# Editing a nanobody against a PqqD family protein

A single tyrosine, the only one in the target's sequence, sits on a helix at the site explored here. The target is a PqqD family protein from Sphingomonadales, possibly one domain of it, and the binder is a nanobody. All structures and binding effects below are computed, not measured.

Target sequence: MKQIANDRKITKSGNHVETLVDDEIVLMHIDSGKFFSLSETSRRMWELLGEHDTLPSLVDAMAAEYEVKRGQCEAELTSVLLDLQERTLVTVS

Starting nanobody: QVQLVESGGGLVQPGRSLRLSCAASGYIEIMNSKAWYRQAPGKQRELVASIASFGSPKYADSVKGRFTISRDNGKNTVYLQMNSLKPEDTAVYYCNVNRGRYWGQGTQVTVSS

The predicted pose of the binder on its target:
Amino acid sequence: MKQIANDRKITKSGNHVETLVDDEIVLMHIDSGKFFSLSETSRRMWELLGEHDTLPSLVDAMAAEYEVKRGQCEAELTSVLLDLQERTLVTVS
Amino acid sequence: QVQLVESGGGLVQPGRSLRLSCAASGYIEIMNSKAWYRQAPGKQRELVASIASFGSPKYADSVKGRFTISRDNGKNTVYLQMNSLKPEDTAVYYCNVNRGRYWGQGTQVTVSS
Repeated sequence: MKQIANDRKITKSGNHVETLVDDEIVLMHIDSGKFFSLSETSRRMWELLGEHDTLPSLVDAMAAEYEVKRGQCEAELTSVLLDLQERTLVTVS
Repeated sequence: QVQLVESGGGLVQPGRSLRLSCAASGYIEIMNSKAWYRQAPGKQRELVASIASFGSPKYADSVKGRFTISRDNGKNTVYLQMNSLKPEDTAVYYCNVNRGRYWGQGTQVTVSS
């Protein structure tokens, strides 16, 4: 099972252009031209990445805003962040 | 824009299984809520199963223990595994994304003895 070490920095890659369409953030990945839609919880996670650059900090912030057990929040955020890393929308350094 | 296409419906005998798929095209959706609804002739559309961000799957009492909702974010797809099918499960099944914002056209499931 892939994990993200607690001391790694998670940042938006800059390989994208983003815009707001209705209540969704739409990302276009520059190199591939693919579009991604962030709404509901994923939109909020993306907004919080500007302020929280480690997994524990992001988990704390999300768990404070949503009625969710911390362990579940960490597991779901880890999965999403690894997917975004594979798609080169975030970097983990 | 998101377009949803359901597949996997059909005519089956009671006690058999079907697996419904709902493929999304257009934008790749990250971590959005997903649901399956069904509508039998002359009845209102009812929630069958849902899975939200940060939530456990939820099921209608009539399908609990028999149906399982799951998702594959890498394929932008949501599934409904339907086991031990009964005639009362006969309906058009619709997938729904983003709390009612996007709907598929539906797939017919008929369970006939």

Residues are numbered sequentially along each chain, not by an antibody scheme. Each candidate is built from, and compared with, the best design so far, called the template. The first template is the starting nanobody, which has no reliable modelled position on the target.

## 1. F54D

F54D, in CDR2, is predicted to bind worse. An aromatic ring gives way to a small acid, but neither version docks convincingly, so no contact explains the difference.

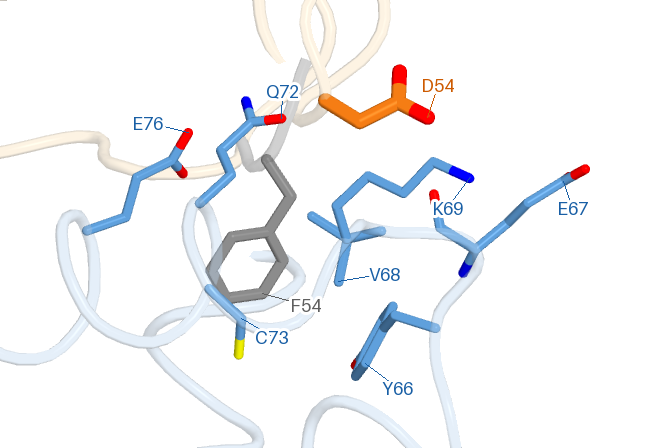
F54D near target Y66, V68, C73 and E76, with the old side chain in gray, the new in orange and target residues in blue. The close-ups each come from a single predicted structure, whose polar contacts are dashed; the discussion ignores those that don't recur across predictions.

## 2. Y102N

The CDR3 edit Y102N is expected to reduce affinity. Asparagine can still hydrogen bond but offers less surface than tyrosine. With the placement still uncertain, the cause is unclear.

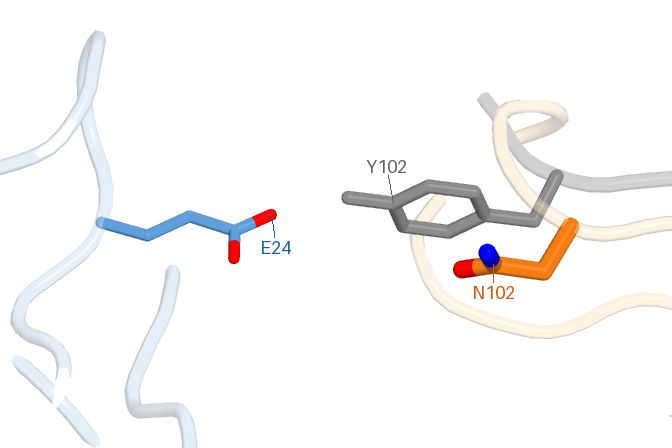
Y102N beside target E24.

## 3. S53A/N98D

Pairing S53A in CDR2 with N98D in CDR3 gives a poorer predicted binder. One edit removes a hydroxyl and the other adds a negative charge. No dependable complex emerges, and their effects cannot be separated.

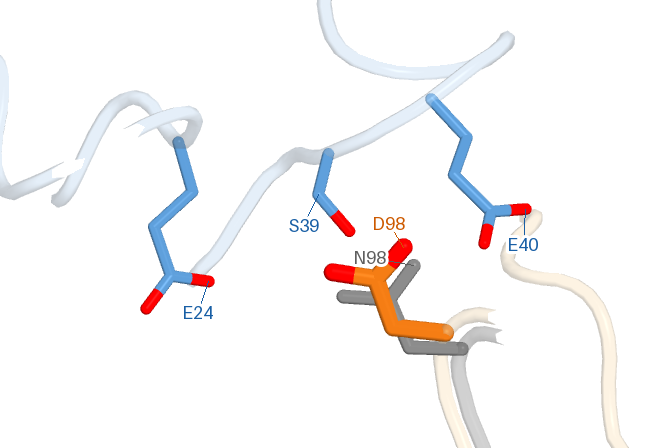
N98D with target E24, S39 and E40.

## 4. F54H

F54H is predicted to be deleterious. Histidine keeps a ring at this CDR2 position, though a smaller, more polar one. The nanobody remains unsettled, leaving no contacts to interpret.

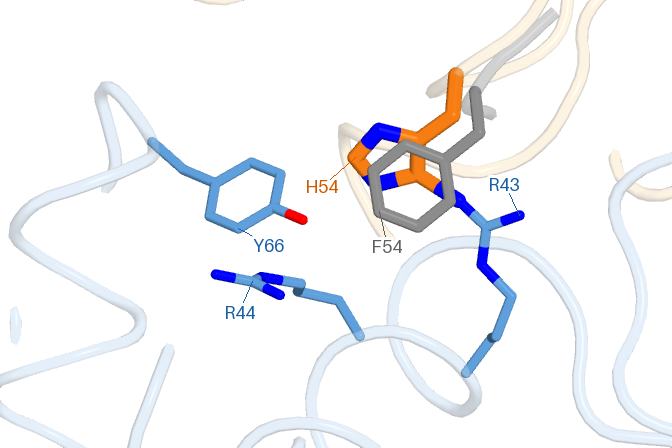
F54H near target R43, R44 and Y66, with the old binder laid onto the new pose.

## 5. S53M

S53M, in CDR2, is predicted to bind better. The nanobody now takes up a defined position, with its methionine against T41 on a target helix. The long, nonpolar side chain may supply packing that serine is too short to provide. This candidate becomes the template.

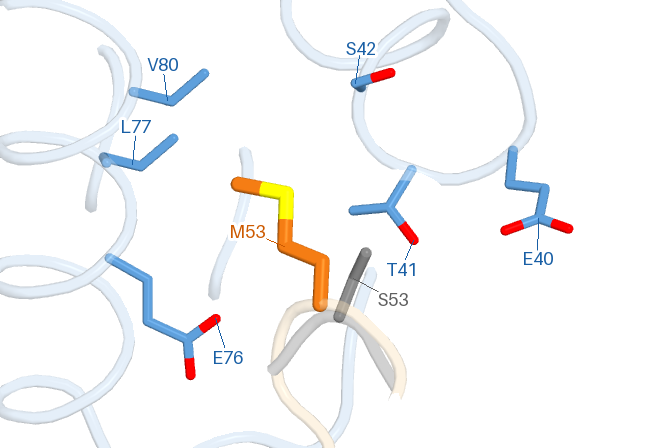
S53M with target T41, S42 and V80.

## 6. G55R/N98D

Together, G55R in CDR2 and N98D in CDR3 are expected to enhance affinity. Binder R55 only grazes target Q72, as the glycine did. Binder N98 hydrogen bonds to target E24 and S39, whereas D98 keeps only the S39 bond and sits close to the like charges of target E24 and E40.

Those changes look unhelpful, so the benefit may arise elsewhere. Binder N32 gains a hydrogen bond to target S37, and framework N73 gains a backbone-mediated one to target R87. Binder E29 is relieved of its closeness to acidic target E24, though it loses a bond to target S37, and binder F54 loses a backbone bond to target Q72. Neither edit can be credited alone, and both join the template.

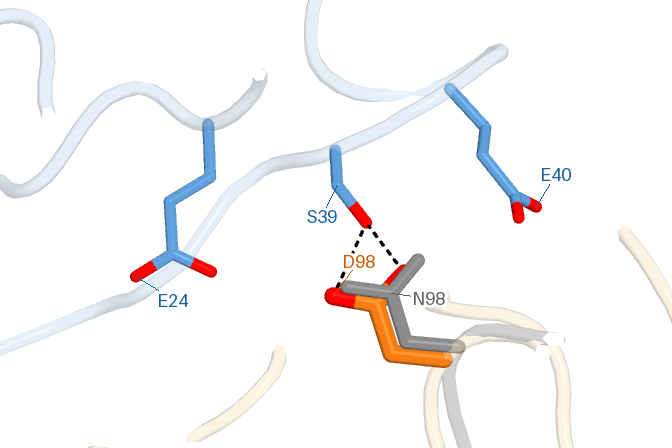
N98D among target E24, S39 and E40.

## 7. M53S/F54L

The CDR2 pair M53S/F54L is predicted to bind far more weakly. In the template, binder M53 rests against target T41 and S42, while binder F54 nestles among target T41, M62, Y66, V68, C73, E76 and L77. Shrinking both side chains leaves no trustworthy docking, probably because this largely nonpolar pocket and its rim are underfilled. Each edit's share is unknown.

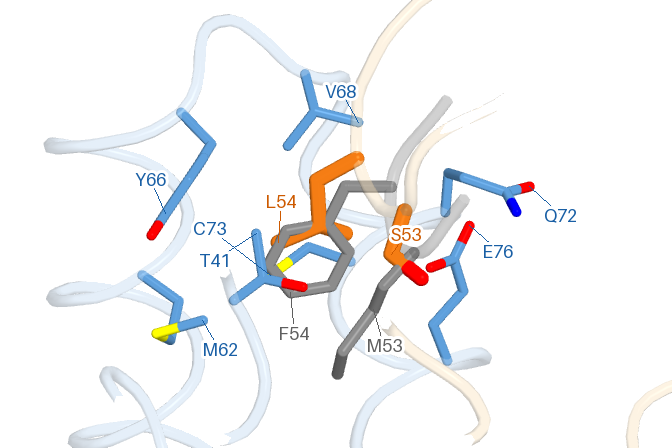
M53S/F54L with target T41, M62, Y66, V68 and C73.

## 8. M31F

M31F, in CDR1, makes a much poorer predicted binder. Both side chains touch target V80, and binder M53 now reaches it too, so the contacts do not explain the drop. A rigid ring may simply fit less well than flexible methionine.

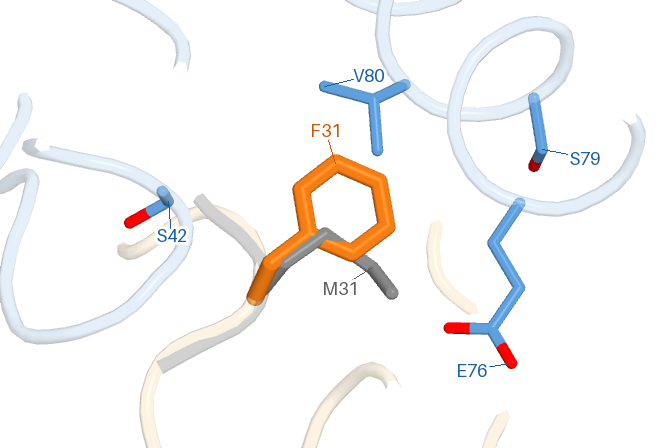
M31F near target E76, S79 and V80.

## 9. I30Q

Another CDR1 edit, I30Q, is expected to reduce affinity sharply. The template's isoleucine lies against target F36, L38 and L84, with backbone hydrogen bonds to target S37 and S42. With glutamine, the binding mode becomes uncertain. A polar amide is probably ill suited to this hydrophobic patch.

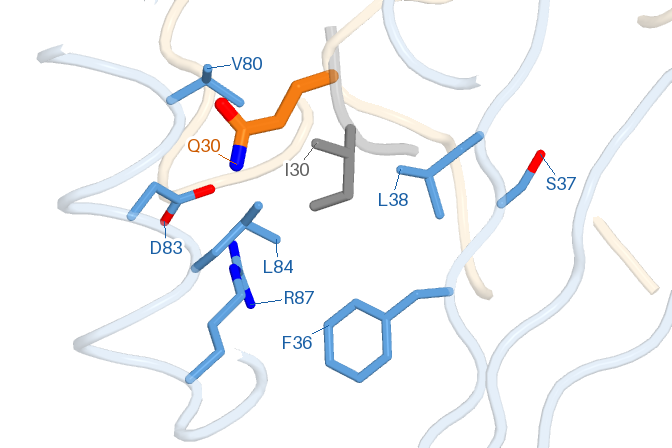
I30Q with target F36, L38 and L84, the variant laid onto the earlier design's pose.

## 10. Y27I/F54Y

Y27I/F54Y, spanning CDR1 and CDR2, is predicted to bind far worse. Binder Y27 normally covers V26, F35 and S37 on the target's strands. One edit removes that broad ring, and the other adds a hydroxyl to the ring in the pocket. Either could account for the complex losing its definition.

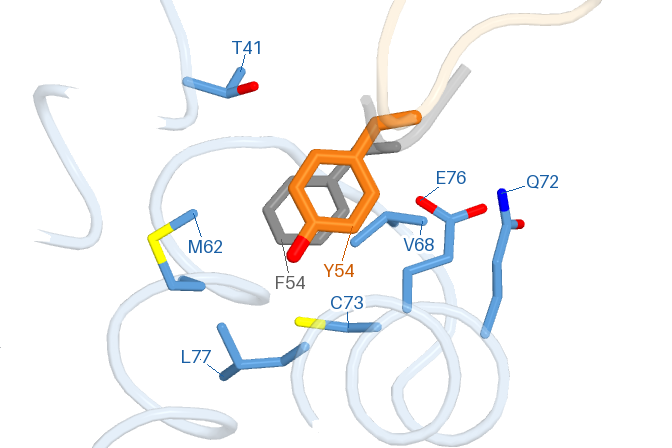
F54Y with target M62, V68, C73 and L77.

## 11. I28T

I28T, in CDR1, is predicted to be strongly deleterious. Binder I28 contacts target F36 and pairs its backbone with those of target F35 and S37, like a neighboring β-strand. Threonine could make the same backbone bonds, yet no reliable placement survives. The larger nonpolar side chain likely helps hold that pairing together.

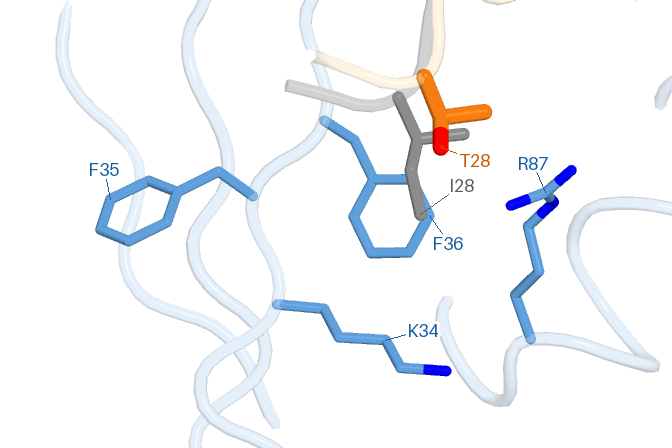
I28T beside target F35 and F36.

## 12. F54I

With F54I in CDR2, the nanobody is predicted to bind much more weakly. The template's ring reaches from target T41 to M62, Y66 and L77, whereas the isoleucine version finds no clear position. Since both residues are hydrophobic, the pocket appears to select for size and shape as well.

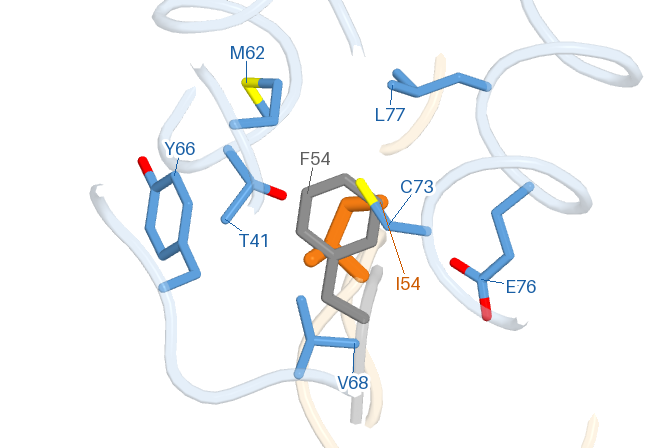
F54I amid target T41, M62, Y66 and L77.

## 13. Y27Q/F54N

Y27Q/F54N is a far poorer predicted binder. Amides replace the CDR1 ring on the target's strands and the CDR2 ring in its pocket, and the docking becomes unreliable. Lost aromatic packing is a plausible cause, though it cannot be apportioned between the edits.

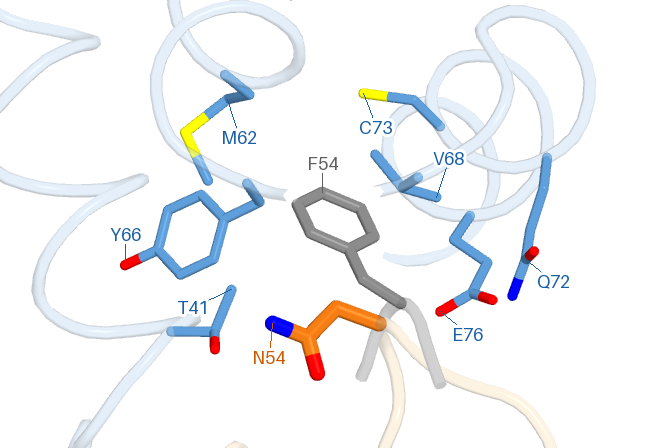
F54N with target M62, Y66 and V68, the variant laid onto the earlier design's pose.

## 14. R99Y

In CDR3, R99Y is expected to reduce affinity greatly. Binder R99 lies along target E40 and forms a salt bridge with it. Neutral tyrosine cannot replace that bridge, which may be why the nanobody no longer settles on the site.

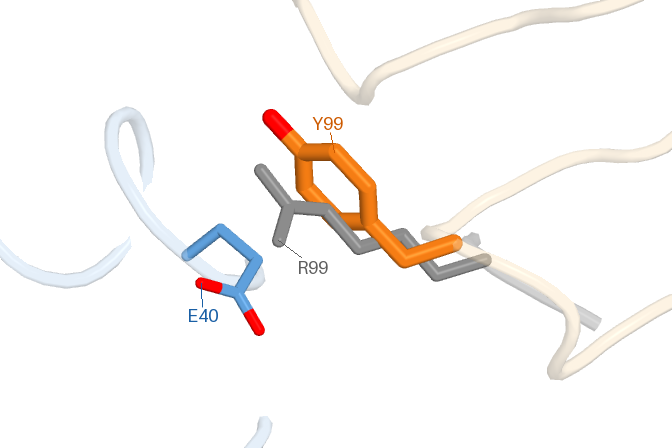
R99Y next to target E40.

## 15. E29F

The CDR1 edit E29F is predicted to bind far more tightly. Glutamate only brushes target S37, while phenylalanine presses against it. New contacts also join binder I28 to target R87 and binder R101 to target E24, and binder F54 regains its backbone bond to target Q72. Binder D98 is no longer close to target E40, although binder N32 loses hydrogen bonds to target S42 and the backbone of target S39.

Trading a poorly engaged acid for a ring plausibly seats the loop better on this acidic target. E29F enters the template.

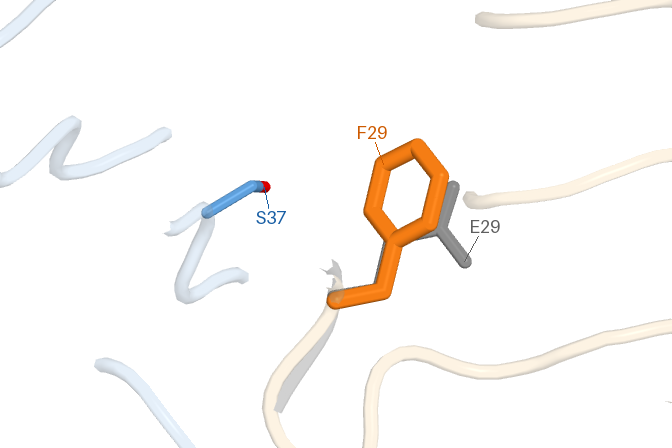
E29F beside target S37.

## 16. F54Y

On its own, F54Y in CDR2 is predicted to bind much worse. Binder F54 fills the pocket and makes backbone bonds to target Q72 and E76, but with tyrosine the placement is uncertain. One added hydroxyl is enough, suggesting that the pocket lacks room or a polar partner for it. This edit alone might also explain candidate 10.

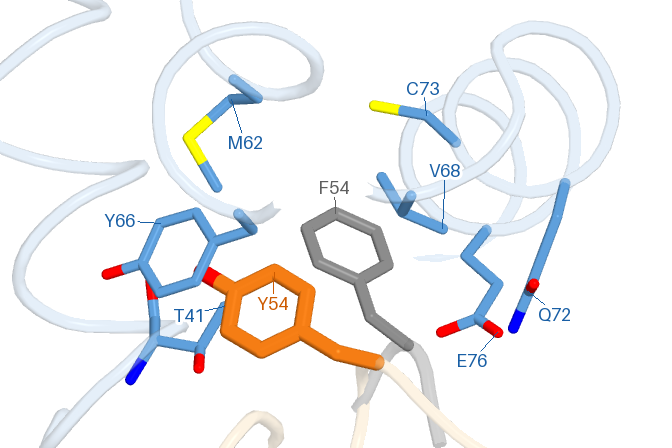
F54Y with target M62, Y66, Q72 and E76, the variant laid onto the earlier design's pose.

## 17. Y27E

Y27E, in CDR1, is predicted to be highly deleterious. Tyrosine covers target V26, F35 and S37, whereas glutamate meets target K34 and F36 as the nanobody shifts. Binder I28 loses its backbone pairing with target F35 and S37 and its contact with target F36.

Binder F29 now touches target F36 and L38, and binder I28 gains a backbone bond to target R87, but these apparently do not compensate. The tyrosine seems to keep CDR1 aligned with the target's strand.

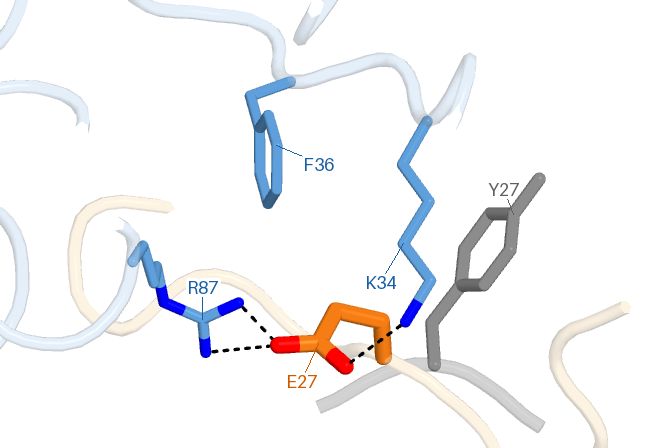
Y27E near target K34, F36 and R87, with the old binder laid onto the new pose.

## What the target wants from a binder

The best design is candidate 15, carrying E29F, S53M, G55R and N98D. It has a confidently modelled interface and is predicted to bind far better than the starting nanobody.

Final nanobody: QVQLVESGGGLVQPGRSLRLSCAASGYIFIMNSKAWYRQAPGKQRELVASIAMFRSPKYADSVKGRFTISRDNGKNTVYLQMNSLKPEDTAVYYCNVDRGRYWGQGTQVTVSS

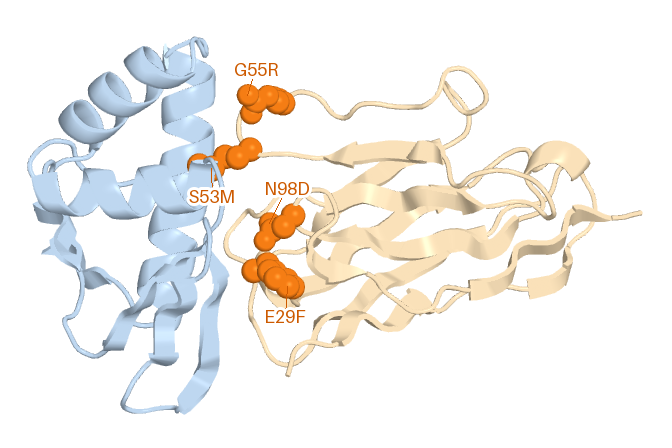
The final complex, with the target in pale blue, the binder in pale orange and the side chains that differ from the start as orange spheres.

The predictions favor a CDR1 that pairs its backbone with the target strand at F35 and S37. Large nonpolar or aromatic side chains support it: binder Y27 over target V26 and F35, I28 against target F36, F29 against target S37, and I30 in the patch formed by target F36, L38 and L84. Beside target V80, binder position 31 does better with methionine than phenylalanine.

In CDR2, they favor methionine at 53, against target T41, and phenylalanine at 54, in the pocket lined by target M62, Y66, V68 and L77. Every candidate that replaces this phenylalanine is predicted to bind worse.

In CDR3, they favor positive charge toward the target's acids. Binder R99 forms a salt bridge with target E40, and binder R101, never edited, does so with target D22, D23 and E24. Binder Y102 also hydrogen bonds to target E24. The separate value of binder R55 and D98 remains unresolved, and D98 still faces a like charge at target E24.

The predictions argue against acids at binder positions 27 and 29, polar replacements at 28 and 30, any of the tested changes to the ring at 54, and giving up the positive charge at 99.